Interviewer: The target is a YcgL domain-containing protein from Actinomycetes: MSADYEVEYPASLDGYELETEAKGYLVDLVVRSGPRRWNLTVYDPTRLSQEVADELRISGYFALPNLLVVPEVTRDAIATALNALAATDFADLD

The starting antibody Fv, numbered sequentially along each chain, is: VH: QVQLVQSGAEVKKPGASVKVSCKAFGYTLTDSIIHWVRQAPGQGLEWVGWIKIDTGRTNYAQKFQGRVTMTRDTSISTAYMELSRLRSDDTAVYYCARDRIRYDALIIWGQGTMVTVSS VL: DIQMTQSPSSVSASVGDRVTIACRASESVDSFLNWYQQRPGKAPQLLIYAASTLQSGVPSRFSGSGSGTDFTLTINSLQPEDFATYYCQQSLRVPFTFGGGTKLEIK

Computed backbone of the complex, before any changes:
């Protein structure tokens, strides 16, 4: 039985859906389920690989809470992923 | 280490075009977003646009629409900005910069290319 | 376009001083506010992103605060290498406009 949840898309997405898909990332995606709240950072695989490489080279590490990887950073792909996470009561988020 | 190295200074007449190159060293320029920012002498920074290297997708500031073209050649890890129909007020240092990704902060900057437009 | 207004346009200060630079957006940019330092004759360098997050390798005497429309860069215990021009930039909406800059000069 899937957990109920609400999603708050960040203002950076409104009117910029094509740009966000082209950039391949979205920060400050907020998900709430009852008293629980998570701030997710969303990537497509290509953009994530670039950030990992850059951060390792510049900073020596990459650490990020509540990472979500989707095929394309779109409202539809995010909704599909969130529905799948809800099916396990968001067990993969912290 | 990761560097962006730009082509040399250019002197142009009004009405001409200029194409500035930006070559990445220390990594392959495959999935970057490269921004272009200019700075007229003694003035502040002005955002020109960006190009997503993997797809070639671009976004330009409105004042440059129709005059600027950003391209790339991933085989040589190089991005380009071409500005056409040059005017004297296009005289500036043109920087390329790599997007940090989160919050689109510009983390790595080229050294700049001075473009002088004079009759 | 979102307009970014910095104040003051210049400031004179001594080594060891605390300096505060303000940046105001014409509409909310949430936390999409970045700060850059530009030394004379050099390309800008990123100091702070997401309003308050210090970029790796930047000295801890730099800090940023604010959200929405009003933002502040603070330099504690000013060092000789900090005499430069500082720019804010919003990165919420294209075009990613910069503030007019604040030139920090030695007194």
């Amino acid at each position: 039985m899937s957990a109920d949840y609400e999603v708050e898309y960040p203002a950076s997405l409104d009117g910029y859906e094509l740009e966000t898909e082209a950039k391949g990332y979205l920060v400050d995606l907020v998900v709430r389920s009852g008293p629980r709240r998570w701030n997710l950072t969303v990537y497509d695989p290509t953009r994530l690989s670039q950030e990992v490489a850059d951060e390792l080279r510049i900073s020596g590490y990459f650490a990020l809470p509540n990472l979500l990887v989707v095929p394309e950073v779109t409202r539809d792909a995010i909704a599909t992923a969130l529905n799948a996470l809800a099916a396990t009561d968001f067990a993969d988020l912290d | 280490q990761v560097q962006l190295v730009q082509s040399g200074a250019e002197v142009k007449k009004p009405g001409a075009s200029v194409k500035v190159s930006c070559k990445a060293f220390g990594y392959t320029l495959t999935d970057s977003i490269i921004h272009w920012v200019r700075q007229a002498p003694g003035q502040g920074l002005e955002w020109v646009g960006w190009i997503k290297i993997d797809t070639g997708r671009t976004n330009y500031a409105q004042k440059f629409q129709g005059r600027v073209t950003m391209t790339r050649d991933t085989s040589i890890s190089t991005a380009y900005m071409e500005l056409s129909r040059l005017r004297s007020d296009d005289t500036a240092v043109y920087y390329c910069a790599r997007d940090r990704i989160r919050y689109d902060a510009l983390i790595i900057w080229g050294q700049g290319t001075m473009v002088t437009v004079s009759s | 376009d979102i307009q970014m207004t910095q104040s003051p346009s210049s400031v004179s200060a001594s080594v060891g001083d605390r300096v505060t630079i303000a940046c105001r957006a014409s509409e909310s940019v949430d936390s999409f506010l970045n700060w850059y330092q530009q030394r004379p004759g050099k390309a800008p360098q990123l100091l702070i992103y997401a309003a308050s997050t210090l970029q790796s390798g930047v000295p801890s005497r730099f800090s940023g605060s604010g959200s929405g429309t009003d933002f502040t860069l603070t330099i504690n215990s000013l060092q000789p290498e900090d005499f430069a021009t500082y720019y804010c930039q919003q990165s919420l909406r294209v075009p990613f406009t910069f503030g007019g800059g604040t030139k920090l000069e030695i007194k």

Designer: However plausible they seem, the structures and binding effects here are computed, not measured.

Interviewer: The first mutant is VL F32T. The phenylalanine rests against target S12 and V27. What is the expected affinity change?

Designer: A decrease, so the starting design remains our template, the best design so far. The mutant cannot be placed on the target with confidence, which leaves its contacts unknown. Threonine may be too small to cover the surface that the ring does.

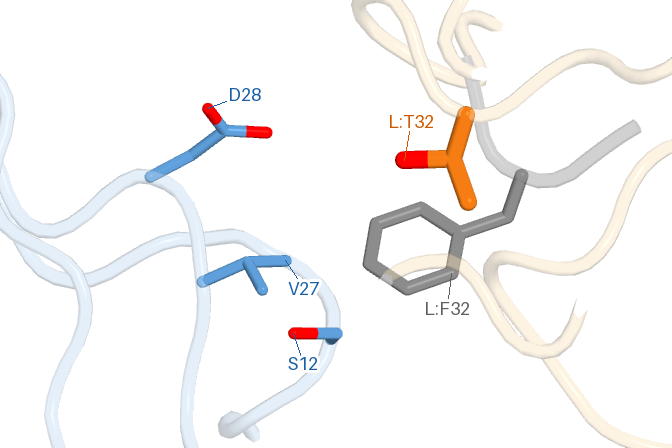
VL F32T near target S12, V27 and D28, with the old side chain gray, the new one orange and the target's residues blue. Each close-up shows one of several predicted models, with close polar atoms joined by dashes; the discussion ignores those that don't recur across predictions.

Interviewer: VH K52 touches target A22 and hydrogen-bonds to its backbone, close to the like charge of target R47. Is VH K52R predicted to improve on the template?

Designer: Yes, by a large margin, and it becomes the template. Arginine keeps the backbone bond, adds a salt bridge to target D44 and lies against R47 despite their shared charge. Its longer reach and flat guanidinium group probably make this possible. Nearby, VH W50 gains contact with target A22, and VH D54 with target T46. The gain comes despite lost hydrogen bonds from CDR-H3 to target Y25 and D28, and lost contact between VL F32 and target S12.

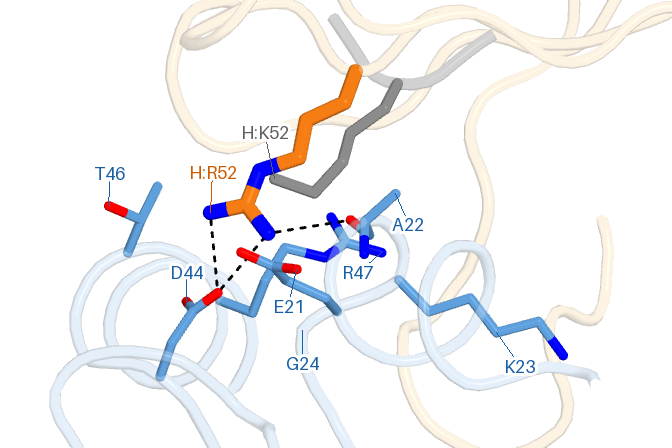
VH K52R among target residues including A22, D44, T46 and R47.

Interviewer: In this template, VL F32 leans on target V27. Is VL F32Y predicted to bind more tightly?

Designer: No, about as tightly, so F32 stays. Tyrosine only grazes target Y25 and V27, and VH Y103 also loses its packing against V27. An aromatic ring may be enough here, with the hydroxyl adding nothing useful.

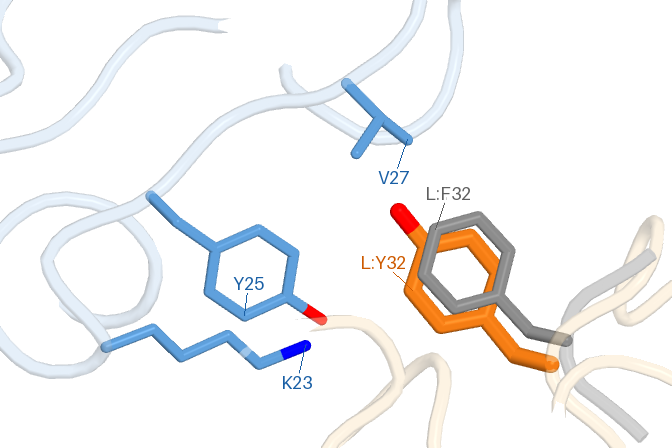
VL F32Y beside target K23, Y25 and V27.

Interviewer: VH R100, in CDR-H3, forms a salt bridge with target E55. Should VH R100S be considered a downgrade?

Designer: Yes, a predicted downgrade, and R100 is kept. Serine loses the bridge and merely brushes target Q50, while other binder residues lose packing against target K23 and V27. A short, neutral side chain presumably cannot reach or complement this acidic stretch of helix.

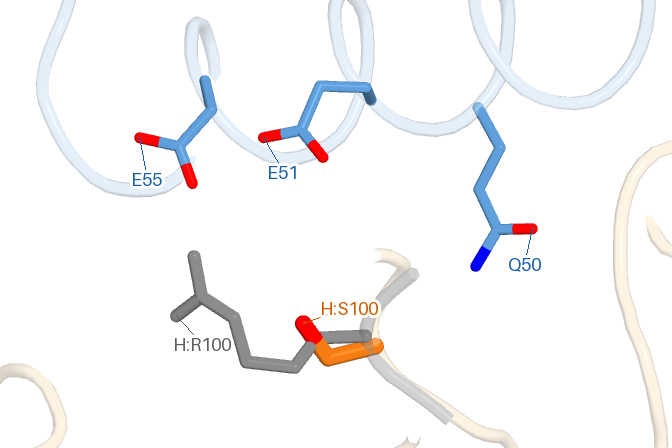
VH R100S with target Q50, E51 and E55.

Interviewer: VH W50, in CDR-H2, sits against target A22. Is binding lost with VH W50K?

Designer: Yes, predicted binding declines, so the template stands. Lysine gives up that contact and puts a positive charge near target K23. VH I33, VH D104 and VL F96 all stop packing against K23, although VL F32 gains contact with target Y25. Repulsion and the missing ring probably both contribute.

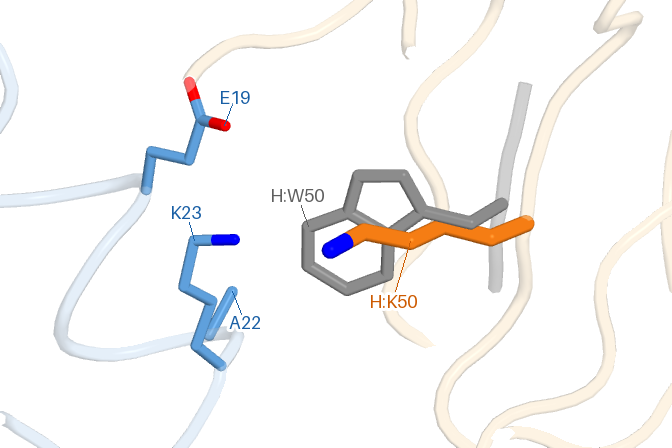
VH W50K near target E19, A22 and K23.

Interviewer: Consider VH D54N, where the aspartate touches and hydrogen-bonds to target T46. Does it raise, lower or preserve binding?

Designer: It lowers computed binding, and the aspartate stays. Asparagine hardly meets T46, the hydrogen bond is gone, and some packing against target K23 and Y25 disappears elsewhere. The two side chains are similar in size, so the likely difference is that a charged carboxylate accepts a hydrogen bond more strongly than an amide does.

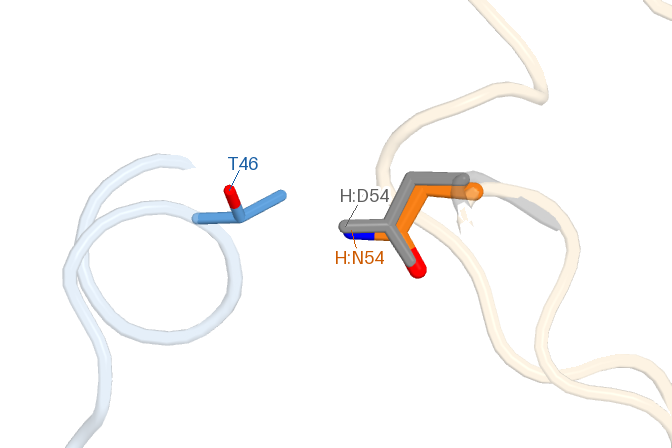
VH D54N next to target T46.

Interviewer: VL L92, in CDR-L3, contacts target S12. What affinity change is expected for VL L92I?

Designer: None to speak of, so the template is unchanged. Isoleucine still contacts S12, and VL F32 now does too, while some packing is lost at target K23, Y25 and T46. The two isomers seem to offer this site much the same nonpolar surface.

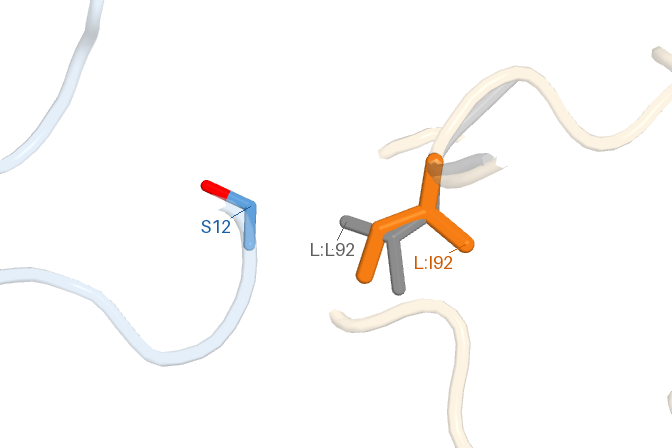
VL L92I beside target S12.

Interviewer: Its neighbor VL R93 lies against target Y16. Is VL R93F predicted to be an improvement?

Designer: No, a step backward, and R93 remains. Phenylalanine contacts target S12 as well as Y16. Elsewhere, VH D99 gains a hydrogen bond to target Q50, and VL F96 loses contact with target K23. These contacts do not readily explain the decline. Arginine's charge may suit a region that includes target D14 and E19.

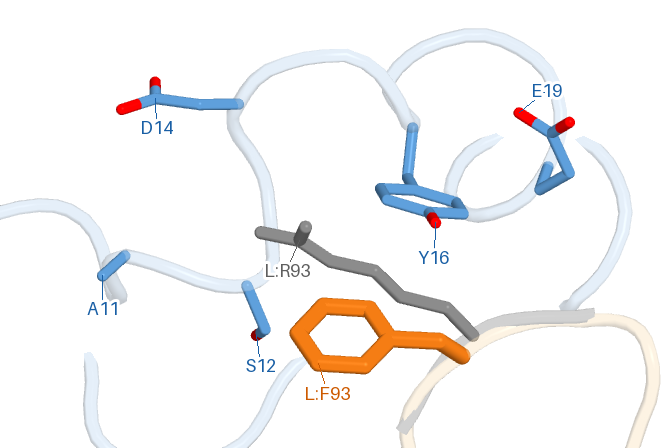
VL R93F with target A11, S12, D14, Y16 and E19.

Interviewer: VL R93W replaces the same arginine at target Y16 with tryptophan. Does it bind more tightly than the template in the predictions?

Designer: No, less tightly, so R93 stays again. Tryptophan touches target S12 and Y16 and hydrogen-bonds to the S12 backbone, and VH I101 regains a backbone hydrogen bond to target Y25. However, VH R57 loses a salt bridge to target E21, and packing around target K23 thins. Both aromatic mutations remove a flexible, positive side chain, and extra ring contact apparently does not make up for it.

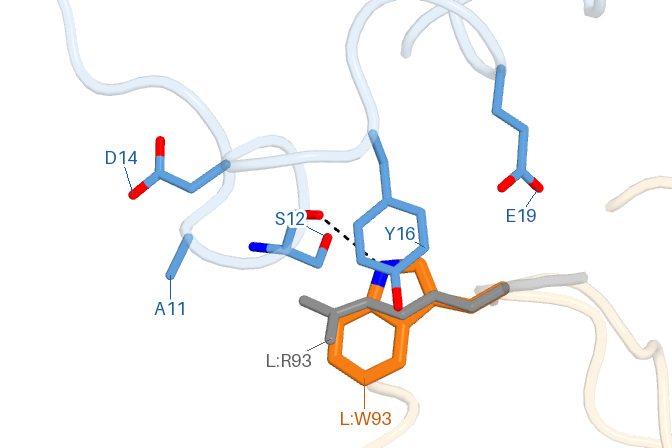
VL R93W with target A11, S12, D14, Y16 and E19.

Interviewer: VH Y103, in CDR-H3, makes a backbone hydrogen bond to target Y25 and rests on target V27. Should VH Y103M count as a downgrade?

Designer: Yes, a large predicted downgrade, and the tyrosine is kept. The modelled pose shifts, with methionine meeting target E19, A22 and K23 in place of Y25 and V27. VH D104 and VL F96 also lose their packing against K23. Methionine could in principle make the same backbone bond, so I infer that the ring helps hold the loop in position.

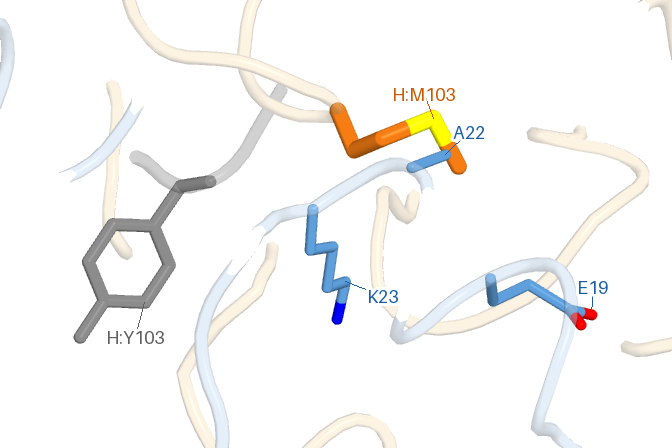
VH Y103M near target E19, A22 and K23, with the old binder laid onto the new pose.

Interviewer: Back to VH W50 and its contact with target A22. Is binding lost with VH W50F?

Designer: No, it is predicted to be preserved, and the template keeps W50. Phenylalanine makes the same contact, with no changes elsewhere. Taken with the lysine mutant, this suggests that an uncharged aromatic face matters more than ring size.

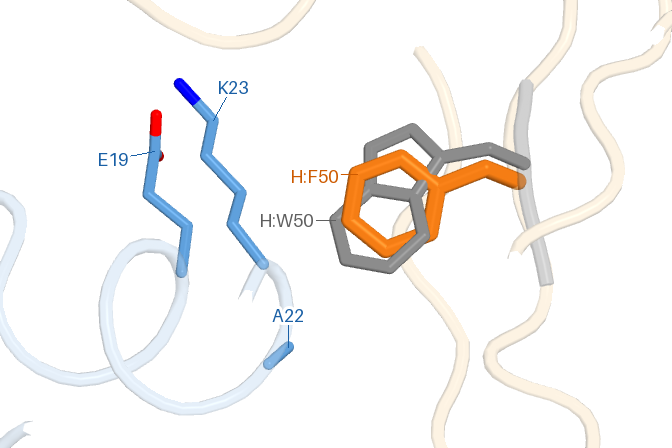
VH W50F near target E19, A22 and K23.

Interviewer: Consider VL L92F, replacing the leucine that touches target S12. Does it raise, lower or preserve binding?

Designer: It raises predicted binding, and the mutation joins VH K52R in the template. Phenylalanine covers both target A11 and S12. VL F32 also reaches S12, and VL R93 gains hydrogen bonds to the backbone of target S12 and D14. A few contacts go, including a backbone hydrogen bond from VL V94 to target E19. The broad ring probably seats CDR-L3 against this short helical turn better than leucine or isoleucine can.

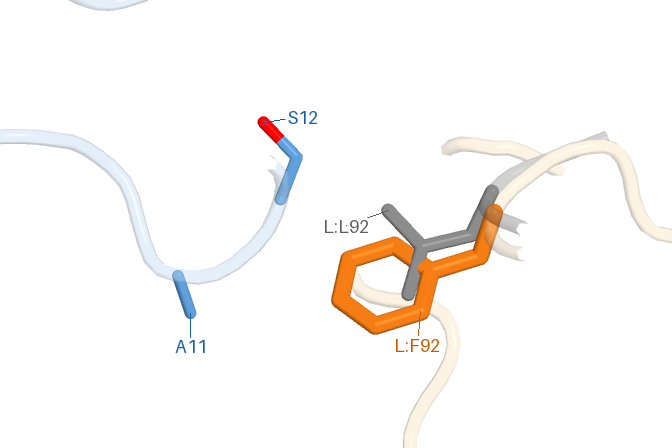
VL L92F beside target A11 and S12.

Interviewer: VH I101, in CDR-H3, is surrounded by target Y25, Y43, R47, Q50 and E51. What is the expected affinity change for VH I101V?

Designer: An increase, making this mutant the new template. Valine touches the same residues, so the contacts do not explain the gain. It keeps isoleucine's branched shape with one carbon fewer, and may fit a crowded pocket with less strain.

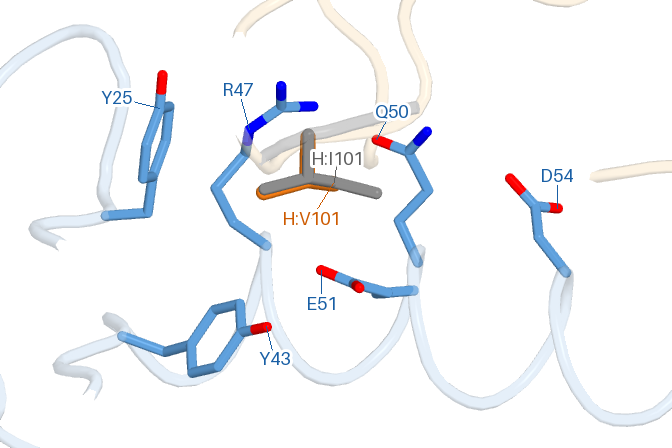
VH I101V among target Y25, Y43, R47, Q50, E51 and D54.

Interviewer: VL S56, in CDR-L2, only skims target I58 and S59. Is VL S56M predicted to improve on the template?

Designer: No, it is roughly equal, and the serine stays. Methionine does settle against both residues. Perhaps the added contact at the edge of the site only repays the cost of ordering a flexible side chain.

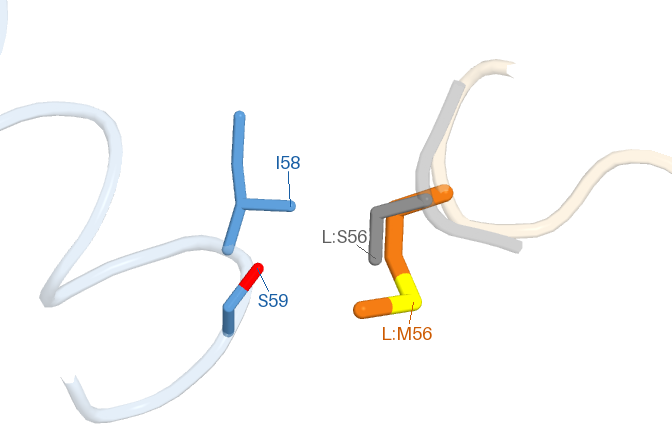
VL S56M next to target I58 and S59.

Interviewer: VH T30, in CDR-H1, makes only glancing contact with target T46. Is VH T30Q expected to bind more tightly?

Designer: No, about as tightly, so the mutation is not carried forward. Glutamine also scarcely reaches T46, which suggests that neither side chain contributes much.

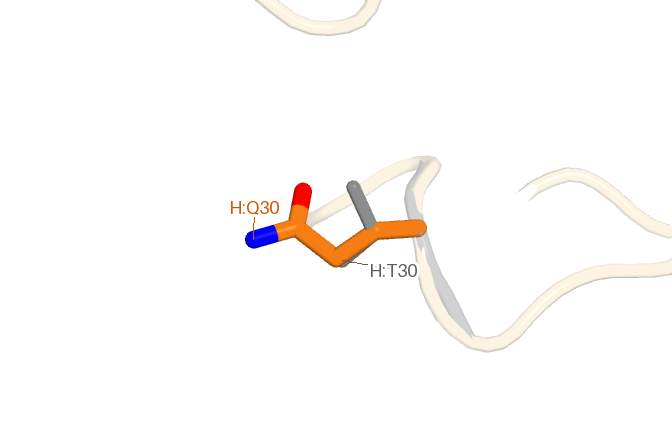
VH T30Q, with no target residue close enough to be drawn.

Interviewer: Which design comes out best overall?

Designer: The one combining VH K52R/I101V with VL L92F, which is predicted to bind far better than the starting design and has a confidently modelled interface. Its sequence is: VH: QVQLVQSGAEVKKPGASVKVSCKAFGYTLTDSIIHWVRQAPGQGLEWVGWIRIDTGRTNYAQKFQGRVTMTRDTSISTAYMELSRLRSDDTAVYYCARDRVRYDALIIWGQGTMVTVSS VL: DIQMTQSPSSVSASVGDRVTIACRASESVDSFLNWYQQRPGKAPQLLIYAASTLQSGVPSRFSGSGSGTDFTLTINSLQPEDFATYYCQQSFRVPFTFGGGTKLEIK

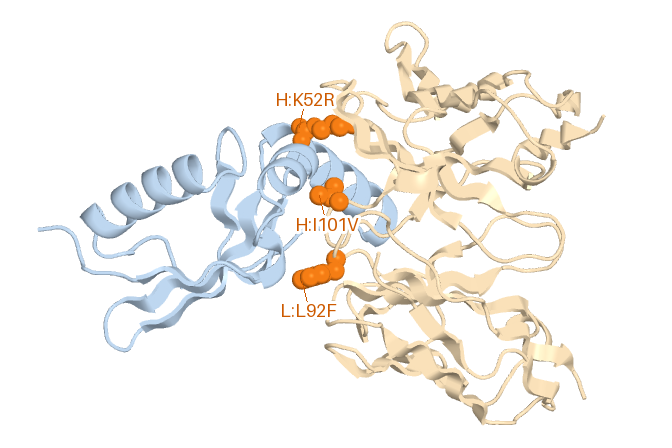
The whole final complex, with the target pale blue, the binder pale orange and the side chains that differ from the start as orange spheres.

Interviewer: What does this target want from a binder?

Designer: The predictions favor an interface centered on CDR-H3. That means a compact valine at VH 101, in the pocket lined by target Y25 and Y43, a tyrosine at VH 103 against target V27, and an arginine at VH 100 facing target E51 and E55. VH R98, R102 and D104 add modelled salt bridges to target D54, E51 and K23 respectively, though no mutant tests them.

In CDR-H2, they favor an arginine at VH 52 to reach target D44, an aspartate at VH 54 near target T46, and an aromatic ring at VH 50 over target A22. On the light chain, they favor a ring at VL 32, phenylalanine at VL 92 over target A11 and S12, and arginine at VL 93 alongside target D14 and Y16.

Longer side chains at VL 56 and VH 30 bring no computed benefit in the forms tried. The predictions argue against placing a lysine at VH 50 beside target K23, removing the charge at VH 54, VH 100 or VL 93, and giving up the ring at VL 32 or, above all, VH 103.